Fitting an antibody to an acidic loop on a DUF1801 protein

A surface rich in carboxylates poses a chemical problem for a binder. Each acidic group that is covered loses contact with water and needs a hydrogen bond or a positive charge in return, while neighbouring nonpolar groups need a close fit. The site considered here, on a DUF1801 domain-containing protein from Bacteroidota, makes both demands: its loops carry aspartate and glutamate among tyrosine, leucine and proline, next to a partly hydrophobic helix.

The target sequence is: MKAIDEFYHRQPEPQRAYFLFLREFILGIDPLINESLKYGMPFFSVNGKMFCYLWFHKKYRLPYFGIVEGTLVCDDDFIAEKRARMKILLIESYDDLPLGKIQTTITALLPHYI

The starting binder is an antibody Fv with heavy and light variable domains: VH: QVKLVESGGGVVQPGRSLRLSCEASGFTFSEYGMHWVRQAPGKGLEWVAVIYPVNNETYYADSVKGRFTISRDNSKNTVFMQMDSLRAEDTAVYYCHRVESRFRRYYSYWGQGTLVTVSS VL: DIQMTQSPSTLSASVGDRVTITCRASQSVYNRLAWYQQKAGKAPKLLIYKISNLQSGVPSRFSGSGSETDFTLTISSLQPDDVATYYCQQSYGETKTFGQGTKVEIK

Folding the sequences together gives this model.
Amino acid sequence: MKAIDEFYHRQPEPQRAYFLFLREFILGIDPLINESLKYGMPFFSVNGKMFCYLWFHKKYRLPYFGIVEGTLVCDDDFIAEKRARMKILLIESYDDLPLGKIQTTITALLPHYI
Amino acid sequence: QVKLVESGGGVVQPGRSLRLSCEASGFTFSEYGMHWVRQAPGKGLEWVAVIYPVNNETYYADSVKGRFTISRDNSKNTVFMQMDSLRAEDTAVYYCHRVESRFRRYYSYWGQGTLVTVSS
Amino acid sequence: DIQMTQSPSTLSASVGDRVTITCRASQSVYNRLAWYQQKAGKAPKLLIYKISNLQSGVPSRFSGSGSETDFTLTISSLQPDDVATYYCQQSYGETKTFGQGTKVEIK
């Protein structure tokens, strides 16, 4: 079992199901998107350049969708908190699955990496 | 416009079963968790159950665990609650409920409720 | 389940009075705390989310404060339209428990 697959498998529910869903969704947006485990987190890359990642907020234990180059995102729903470069879209509850926003954001990002 | 419509309430004897439905419209149903909240006559609100959009993960209040089952059919935009082994204390108006908790915005949507009466 | 305890159960006040309702959680719920208003015969209406954020269309006389386990809903100047039962709800845990409610009446 690859290290990245083991990362997803060992997550507790409901985080595990949510991460696995987002993983498949992000990989399905474009066949050029690859994934790898970096800094203990799942990162997604195109042309060898990491552009987004998945993680969870330690305090709230909710997933978030992270953008490596936060300045490429003009959407106020992405926040920096204490991050110097990156921005995140926090999943505010497991009630929400914001697939449309994630897809729109990735689609707008990809031209900067191809 | 978000709309939630409950049905399936009625009068039943203790120990019997009843199935509630909630038809949803005005939003992408498969992207949201769906909740049941009940209110006994003259009493407060009691959260009952949730079914989340990912893998249909379900959680229940202790008062109904093992007796109630929440489920959903995304092709029909409908959430269900199968209520088995009904007791007098299950008598309540049952509300279908959804929150929108996206991107610094928060909205709460409720149906009109359906009455379940459990009496001998 | 996370227990939510409201106080008082019933509150009687005059028009124009400042009204305070408290809610205490049995463990930290961080900022996952909402306040609902319910008038007789109606579905609940969201007033405040994430402790202190006023929902659109809610009068500015409503405010929320608190943190972690201790929360307060305040009506700065009670109006006849505010006669209702008020509930806190936590949404941090897997279950989404409500407080038992506070009925607000006009003297």
């Amino acid at each position: 079992m690859k290290a990245i697959d083991e990362f997803y498998h060992r997550q507790p529910e409901p985080q595990r199901a949510y991460f696995l869903f987002l993983r498949e969704f992000i990989l399905g947006i474009d066949p050029l998107i690859n994934e790898s485990l970096k800094y203990g987190m799942p990162f997604f890359s195109v042309n060898g350049k990491m552009f987004c990642y998945l993680w969870f907020h330690k305090k709230y234990r909710l997933p978030y969708f992270g953008i490596v180059e936060g300045t490429l995102v003009c959407d106020d729903d992405f926040i920096a908190e204490k991050r110097a470069r990156m921005k995140i879209l926090l999943i505010e509850s497991y009630d929400d699955l914001p697939l449309g926003k994630i897809q729109t954001t990735i689609t707008a990002l990809l031209p900067h990496y191809i | 416009q978000v709309k939630l419509v409950e049905s399936g309430g009625g009068v039943v004897q203790p120990g019997r079963s009843l199935r509630l439905s909630c038809e949803a419209s005005g939003f992408t149903f498969s992207e949201y968790g769906m909740h049941w909240v009940r209110q006994a006559p003259g009493k407060g609100l009691e959260w009952v159950a949730v079914i989340y959009p990912v893998n249909n993960e379900t959680y229940y209040a202790d008062s109904v665990k093992g007796r109630f089952t929440i489920s959903r059919d995304n092709s029909k935009n409908t959430v269900f609650m199968q209520m088995d082994s009904l007791r007098a204390e299950d008598t309540a108006v049952y509300y279908c409920h959804r929150v929108e908790s996206r991107f610094r915005r928060y909205y709460s949507y409720w149906g009109q409720g359906t009455l379940v009466t459990v009496s001998s | 389940d996370i227990q939510m305890t409201q106080s008082p159960s019933t509150l009687s006040a005059s028009v124009g009075d400042r009204v305070t309702i408290t809610c205490r959680a049995s463990q930290s719920v961080y900022n996952r705390l909402a306040w609902y208003q319910q008038k007789a015969g109606k579905a609940p209406k969201l007033l405040i989310y994430k402790i202190s954020n006023l929902q659109s269309g809610v009068p500015s006389r409503f405010s929320g404060s608190g943190s972690e386990t201790d929360f307060t809903l305040t009506i700065s100047s009670l109006q006849p339209d505010d006669v209702a039962t008020y509930y806190c709800q936590q949404s941090y845990g897997e279950t989404k428990t409500f407080g038992q409610g506070t009925k607000v009446e006009i003297k």

Residues are numbered sequentially along each chain, without a standard antibody scheme. All structures and all gains or losses in binding are computed predictions that have not been checked by measurement.

In the starting model, heavy CDR-H1 forms backbone hydrogen bonds with target Asp95 and Leu97, and heavy Val54 in CDR-H2 rests against target Ala17, Tyr18, Phe21 and Leu97. Arginines in CDR-H3 pair with target Asp77 and Asp96, while the light chain meets target Lys59, Tyr60 and Glu92. Each trial mutates the incumbent, the best design so far, and its mutations are kept only if the variant ranks higher.

Trial 1 combines heavy Phe103→Tyr/light Asn31→Glu/light Glu94→Ala, and predicted affinity is much higher. In CDR-H3, Phe103 lies against target Asp77, Leu89 and Lys101, whereas the tyrosine only grazes target Asp77 and Glu92. Light residue 31 keeps its contact with target Tyr60, and light residue 94 has no consistent partner in either form. Heavy Tyr32 comes to rest on target Asp96, while light Arg32 loses a hydrogen bond to the backbone of target Glu92. These contacts do not explain so large a gain, and no single mutation can take the credit. All three are carried forward.

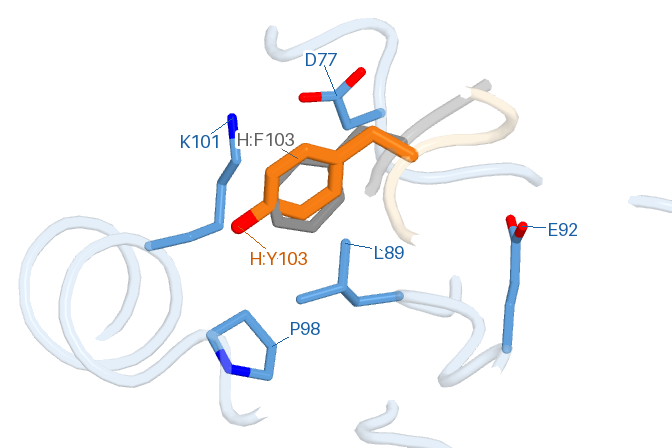
Heavy Phe103→Tyr near target Asp77, Leu89, Glu92 and Lys101, with the old side chain gray, the new one orange and target residues blue. Here and below, any dashes link polar atoms that lie close in one sampled model; a bond that most other predictions lack is treated as absent in the text.

Trial 2, heavy Tyr32→Arg in CDR-H1, ranks lower. The arginine preserves the tyrosine's contact with target Asp96, and adds a salt bridge to it and a hydrogen bond to the backbone of target Leu97. Why this fails to help is unclear. Target Asp96 already pairs with heavy Arg102, so another positive charge may not repay the cost of shedding water and losing a rigid ring.

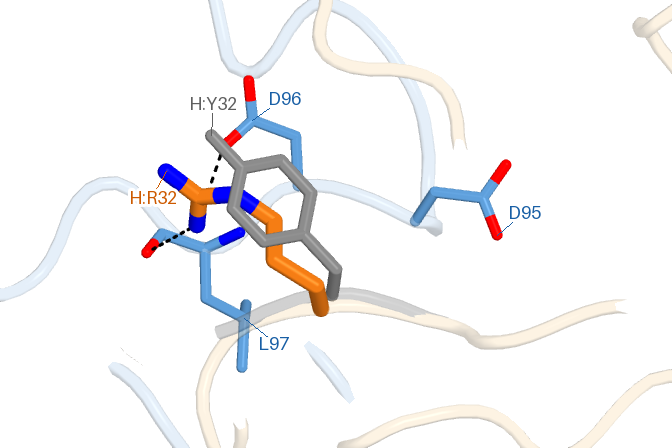
Heavy Tyr32→Arg beside target Asp95, Asp96 and Leu97.

In trial 3, heavy Tyr32→Asn/Asn55→Ser/Glu100→His also ranks below the incumbent. The short Asn32 gives up the contact with target Asp96 and only brushes target Asp95. Ser55 loses the asparagine's faint contact with target Phe21, and His100 stays as marginal to target Asp96 as the glutamate. Loss of the ring is a plausible cause, though the three effects cannot be separated.

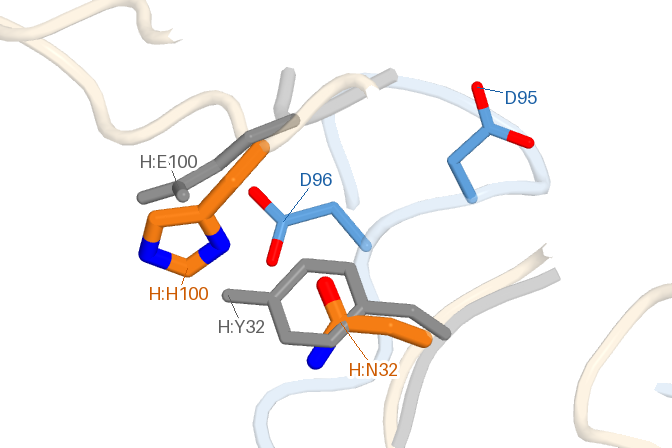
Heavy Tyr32→Asn/Glu100→His with target Asp95 and Asp96.

With heavy Arg102→Ile in trial 4, predicted affinity is lower. This CDR-H3 arginine lies along target Asp96 and Pro98 and forms a salt bridge with the aspartate, which isoleucine scarcely reaches. Heavy Glu31 also loses its hydrogen bond to the backbone of target Gly100. The position appears to need both length and charge, and a short, branched hydrocarbon offers neither.

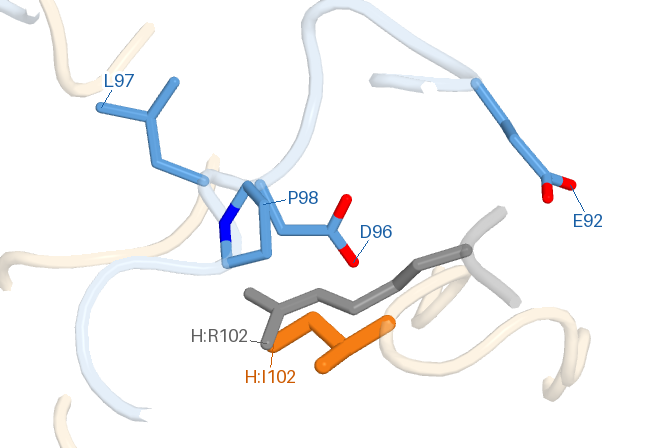
Heavy Arg102→Ile among target Glu92, Asp96, Leu97 and Pro98.

Trial 5 makes heavy Val50→Tyr/heavy Arg102→Thr/light Glu31→Gln and ranks far lower. The complex can no longer be modelled reliably, so the new contacts are unknown. Threonine cannot reproduce the salt bridge to target Asp96, a bulky ring replaces a valine with no regular target contact, and the side chain against target Tyr60 loses its charge. Any of these may contribute.

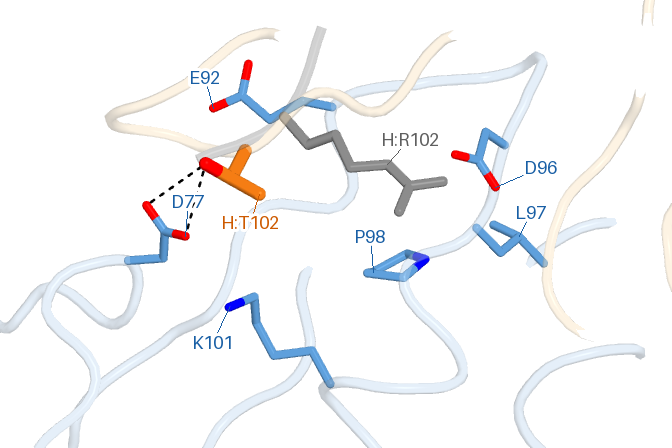
Heavy Arg102→Thr shown with target Asp77, Glu92, Asp96, Pro98 and Lys101.

Heavy Tyr103→Leu, in trial 6, lowers predicted affinity. Where tyrosine skims target Asp77 and Glu92, leucine settles against target Ile79, and light Arg32 regains its hydrogen bond to the backbone of target Glu92. The contacts alone do not account for the decline. An aromatic ring with a polar tip may suit these acidic surroundings, or the shape of the loop, better.

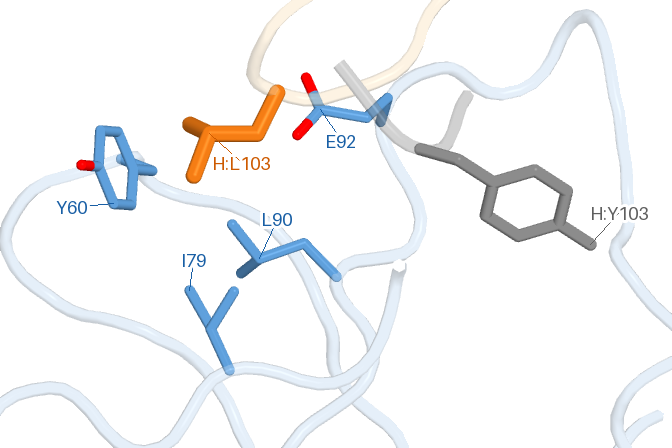
Heavy Tyr103→Leu near target Tyr60, Ile79, Leu90 and Glu92, with the old binder laid onto the new pose.

Trial 7 rewrites part of CDR-H1 with heavy Glu31→Arg/Tyr32→Phe/Gly33→Tyr, and predicted affinity is far lower. No dependable binding arrangement emerges. In the incumbent, Glu31 and Gly33 bond backbone to backbone with target Leu97 and Asp95 respectively, Glu31 also bonds to target Gly100, and Tyr32 covers target Asp96. Such pairing requires a close approach, which a ring in place of glycine could prevent, although the other mutations may share the blame.

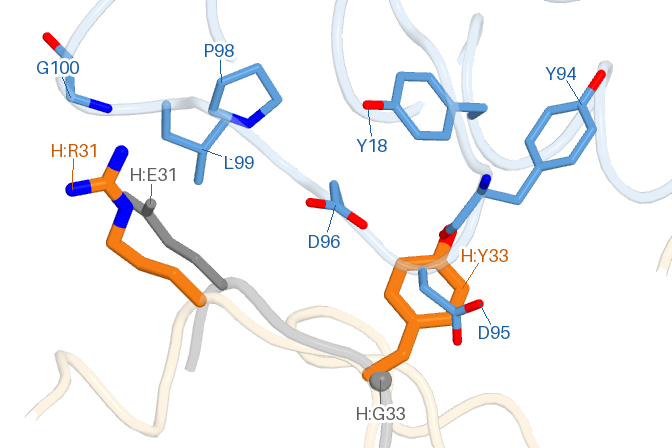
Heavy Glu31→Arg/Gly33→Tyr beside target Tyr94, Asp95, Asp96, Leu99 and Gly100, with the variant laid onto the earlier design's pose.

For trial 8, heavy His35→Phe/heavy Pro53→Lys/light Tyr30→Glu, the ranking is again far lower, and the binder's placement is uncertain. In the incumbent, His35 hydrogen-bonds to target Asp95, Pro53 sits against target Asp95 and Leu97, and light Tyr30 contacts target Arg61. Phenylalanine cannot supply the histidine's bond and might leave the carboxylate short of partners, but that explanation is not tested alone.

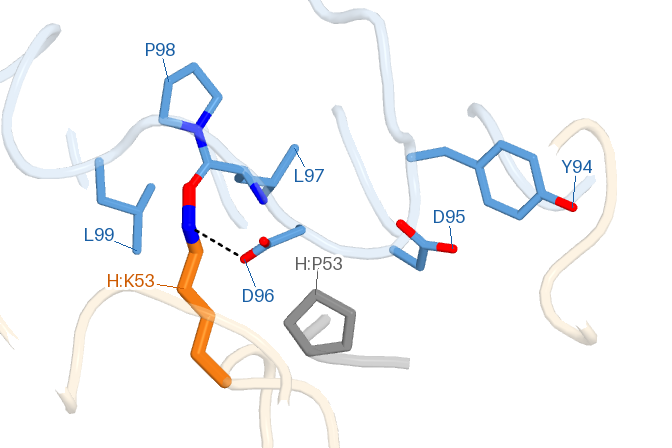
Heavy Pro53→Lys alongside the target segment from Tyr94 to Leu99.

Trial 9 introduces heavy Tyr32→Ile/Arg102→Lys/Arg104→Lys and ranks lower. Ile32 still touches target Asp96. Lys102 keeps the salt bridge to that residue but lacks arginine's close fit against it and target Pro98, while Lys104 loses a slight contact with target Asp76. Heavy His35 draws closer to target Asp95, and heavy Ser101 loses its backbone hydrogen bond to target Asp96. Conserving charge is not enough in this combination, perhaps because the flat shapes of arginine and tyrosine also count.

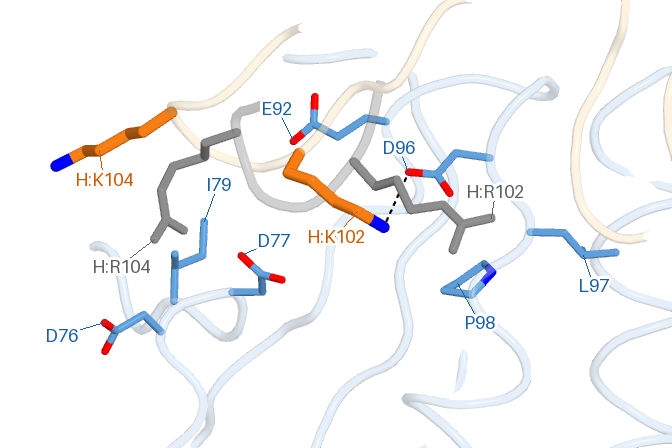
Heavy Arg102→Lys/Arg104→Lys with target Asp76, Asp77, Ile79, Asp96 and Pro98.

Trial 10 changes heavy Tyr52→Leu in CDR-H2, and predicted affinity is higher. Both side chains lie against target Tyr94 and Asp95, so no new partner explains the improvement. The smaller leucine may simply fit this surface more easily. Leu52 becomes part of the incumbent.

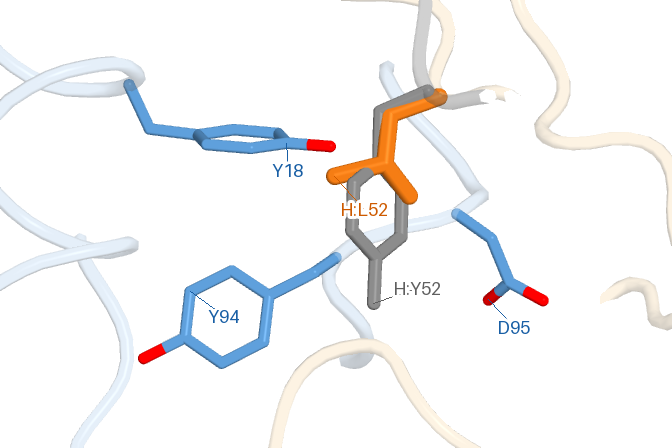
Heavy Tyr52→Leu next to target Tyr18, Tyr94 and Asp95.

Heavy Gly33→Gln, in trial 11, ranks far lower and yields no trustworthy model of the complex. Glutamine retains the backbone groups with which glycine can bond to target Asp95, so the difficulty probably lies in the side chain. There may be no room for one, or the loop may need a conformation that glycine adopts most readily.

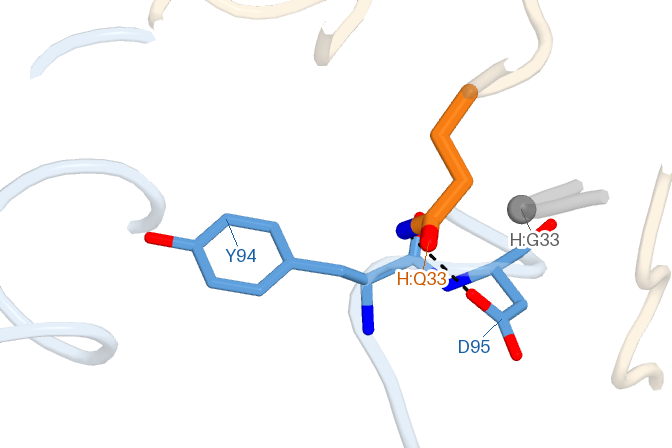
Heavy Gly33→Gln beside target Tyr94 and Asp95.

Trial 12 places heavy Gly33→Pro at the same position, and predicted affinity is much lower. Again the binder finds no convincing position. Proline adds bulk, restricts the backbone and has no amide hydrogen to donate. That tyrosine, glutamine and proline all accompany large losses suggests that the close approach to target Asp95 depends on glycine.

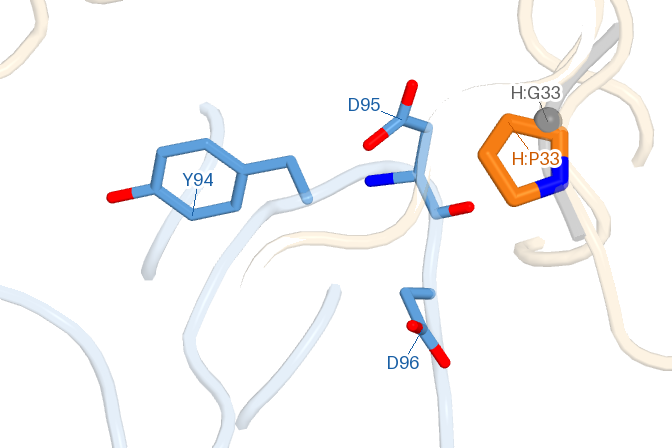
Heavy Gly33→Pro with target Tyr94, Asp95 and Asp96, the variant laid onto the earlier design's pose.

In trial 13, light Lys96→Arg in CDR-L3 ranks lower. Either residue forms a salt bridge with target Asp95, so the contacts leave the difference unexplained. With several heavy-chain residues already surrounding that aspartate, lysine's compact ammonium group may fit better than a broad guanidinium.

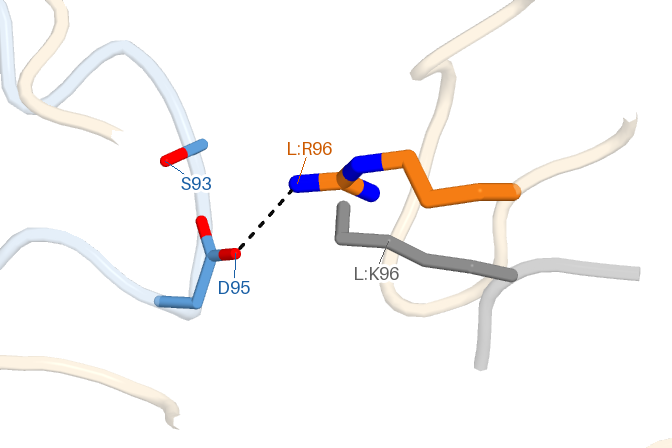
Light Lys96→Arg near target Ser93 and Asp95.

Trial 14 combines heavy Glu57→Tyr/light Glu31→Trp/light Gly93→Ile, and predicted affinity is lower. Tyr57 replaces a repulsion from target Glu13 with a hydrogen bond and also contacts target Pro14. Trp31 extends from target Tyr60 to Leu62, and heavy Ser101 gains a hydrogen bond to target Glu92. Ile93 loses glycine's glancing contact with target Tyr94. The interface looks richer, so the cost may lie in something less visible, such as strain in CDR-L3.

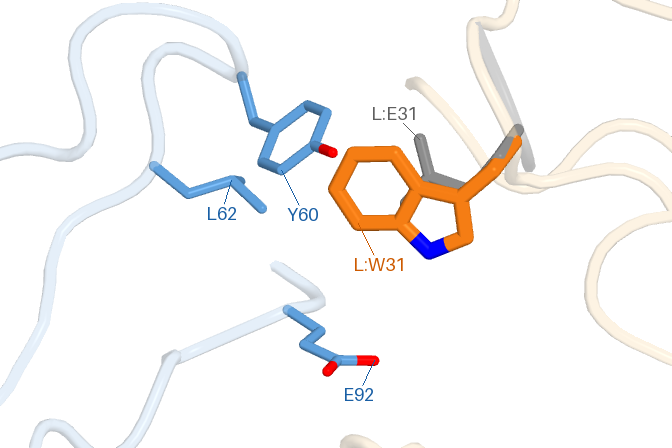
Light Glu31→Trp near target Tyr60, Leu62 and Glu92, with the old binder laid onto the new pose.

Heavy Pro53→Gln, in trial 15, leaves the ranking essentially unchanged. Glutamine keeps proline's contact with target Asp95, reaches target Leu97 and hydrogen-bonds to the backbone of target Tyr94. Elsewhere heavy Arg104 pairs with target Asp76, but heavy Arg105 approaches the like charge of target Lys101. Gains and costs may cancel, and Pro53 stays.

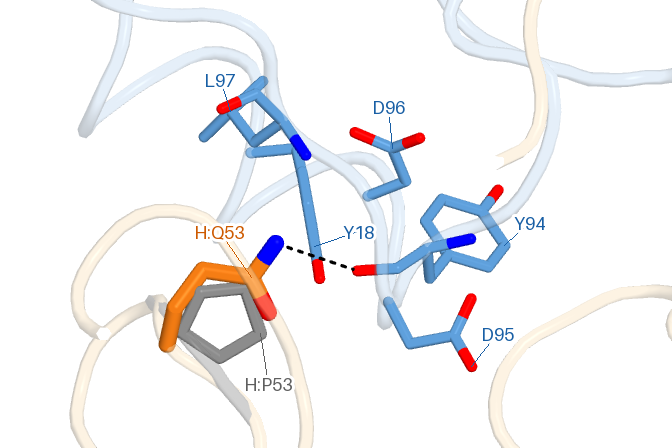
Heavy Pro53→Gln with target Tyr18, Tyr94, Asp95, Asp96 and Leu97.

Trial 16, heavy Glu100→Ser in CDR-H3, ranks higher. The glutamate hardly meets target Asp96, whereas serine fits against it. Heavy Ser101 trades its backbone bond to target Asp96 for a hydrogen bond to target Glu92, and light Tyr30 moves from target Arg61 to Lys59, bonding to its backbone. A small neutral residue probably relieves repulsion and permits a closer fit. Histidine in trial 3 also removes the charge, but it is larger and comes with other mutations. Ser100 is carried forward.

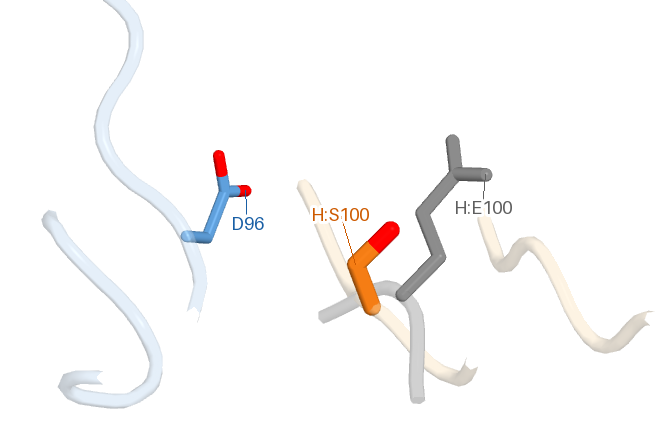
Heavy Glu100→Ser beside target Asp96.

With heavy Arg104→Asn in trial 17, predicted affinity is lower. In the incumbent, this arginine now forms a salt bridge with target Asp76, whereas asparagine finds no lasting partner. Heavy Leu52 loses contact with target Asp95 and light Tyr30 its bond to target Lys59, although light Arg32 recovers its bond to the backbone of target Glu92. A long, charged side chain seems to secure this edge of the site.

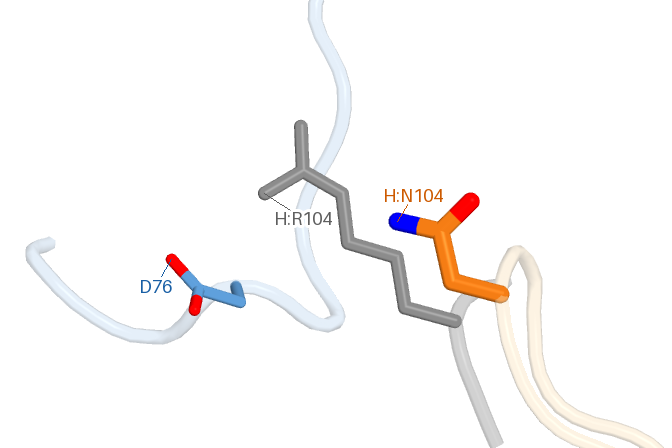
Heavy Arg104→Asn near target Asp76.

The best design overall is that of trial 16, carrying heavy Tyr52→Leu/Glu100→Ser/Phe103→Tyr and light Asn31→Glu/Glu94→Ala. It ranks far higher than the start, and its interface is predicted with confidence.

Its sequences are: VH: QVKLVESGGGVVQPGRSLRLSCEASGFTFSEYGMHWVRQAPGKGLEWVAVILPVNNETYYADSVKGRFTISRDNSKNTVFMQMDSLRAEDTAVYYCHRVSSRYRRYYSYWGQGTLVTVSS VL: DIQMTQSPSTLSASVGDRVTITCRASQSVYERLAWYQQKAGKAPKLLIYKISNLQSGVPSRFSGSGSETDFTLTISSLQPDDVATYYCQQSYGATKTFGQGTKVEIK

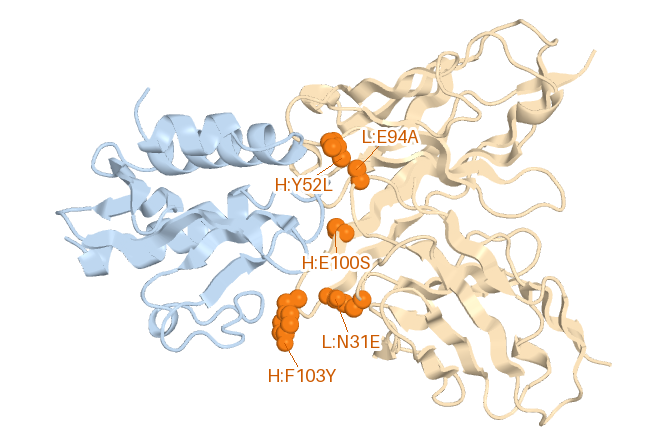
The whole final complex, with the target pale blue, the binder pale orange and side chains that differ from the start as orange spheres.

The predictions favor a binder that lies close along the target loop from Glu92 to Leu97. Heavy Glu31 and Gly33 supply the backbone pairing, with glycine strongly preferred at position 33. Target Asp95 takes a hydrogen bond from heavy His35 and a salt bridge from light Lys96, where lysine outranks arginine. Target Asp96 is best served by heavy Arg102, which also reaches target Asp77 in the final model, flanked by aromatic heavy Tyr32 and small, neutral heavy Ser100. Heavy Arg104 pairs with target Asp76, and light Arg32 and Lys50 with target Glu92.

Around these charges, the models favor leucine at heavy 52 against target Tyr94, and tyrosine over leucine at heavy 103 near target Ile79. They retain heavy Val54 on the hydrophobic helix and light Tyr30 and Glu31 against target Tyr60. They disfavor any tested side chain at heavy 33, an acid at heavy 100, a further positive charge at heavy 32, and short neutral replacements for the arginines at heavy 102 and 104. Additional contacts do not by themselves raise predicted affinity on this target.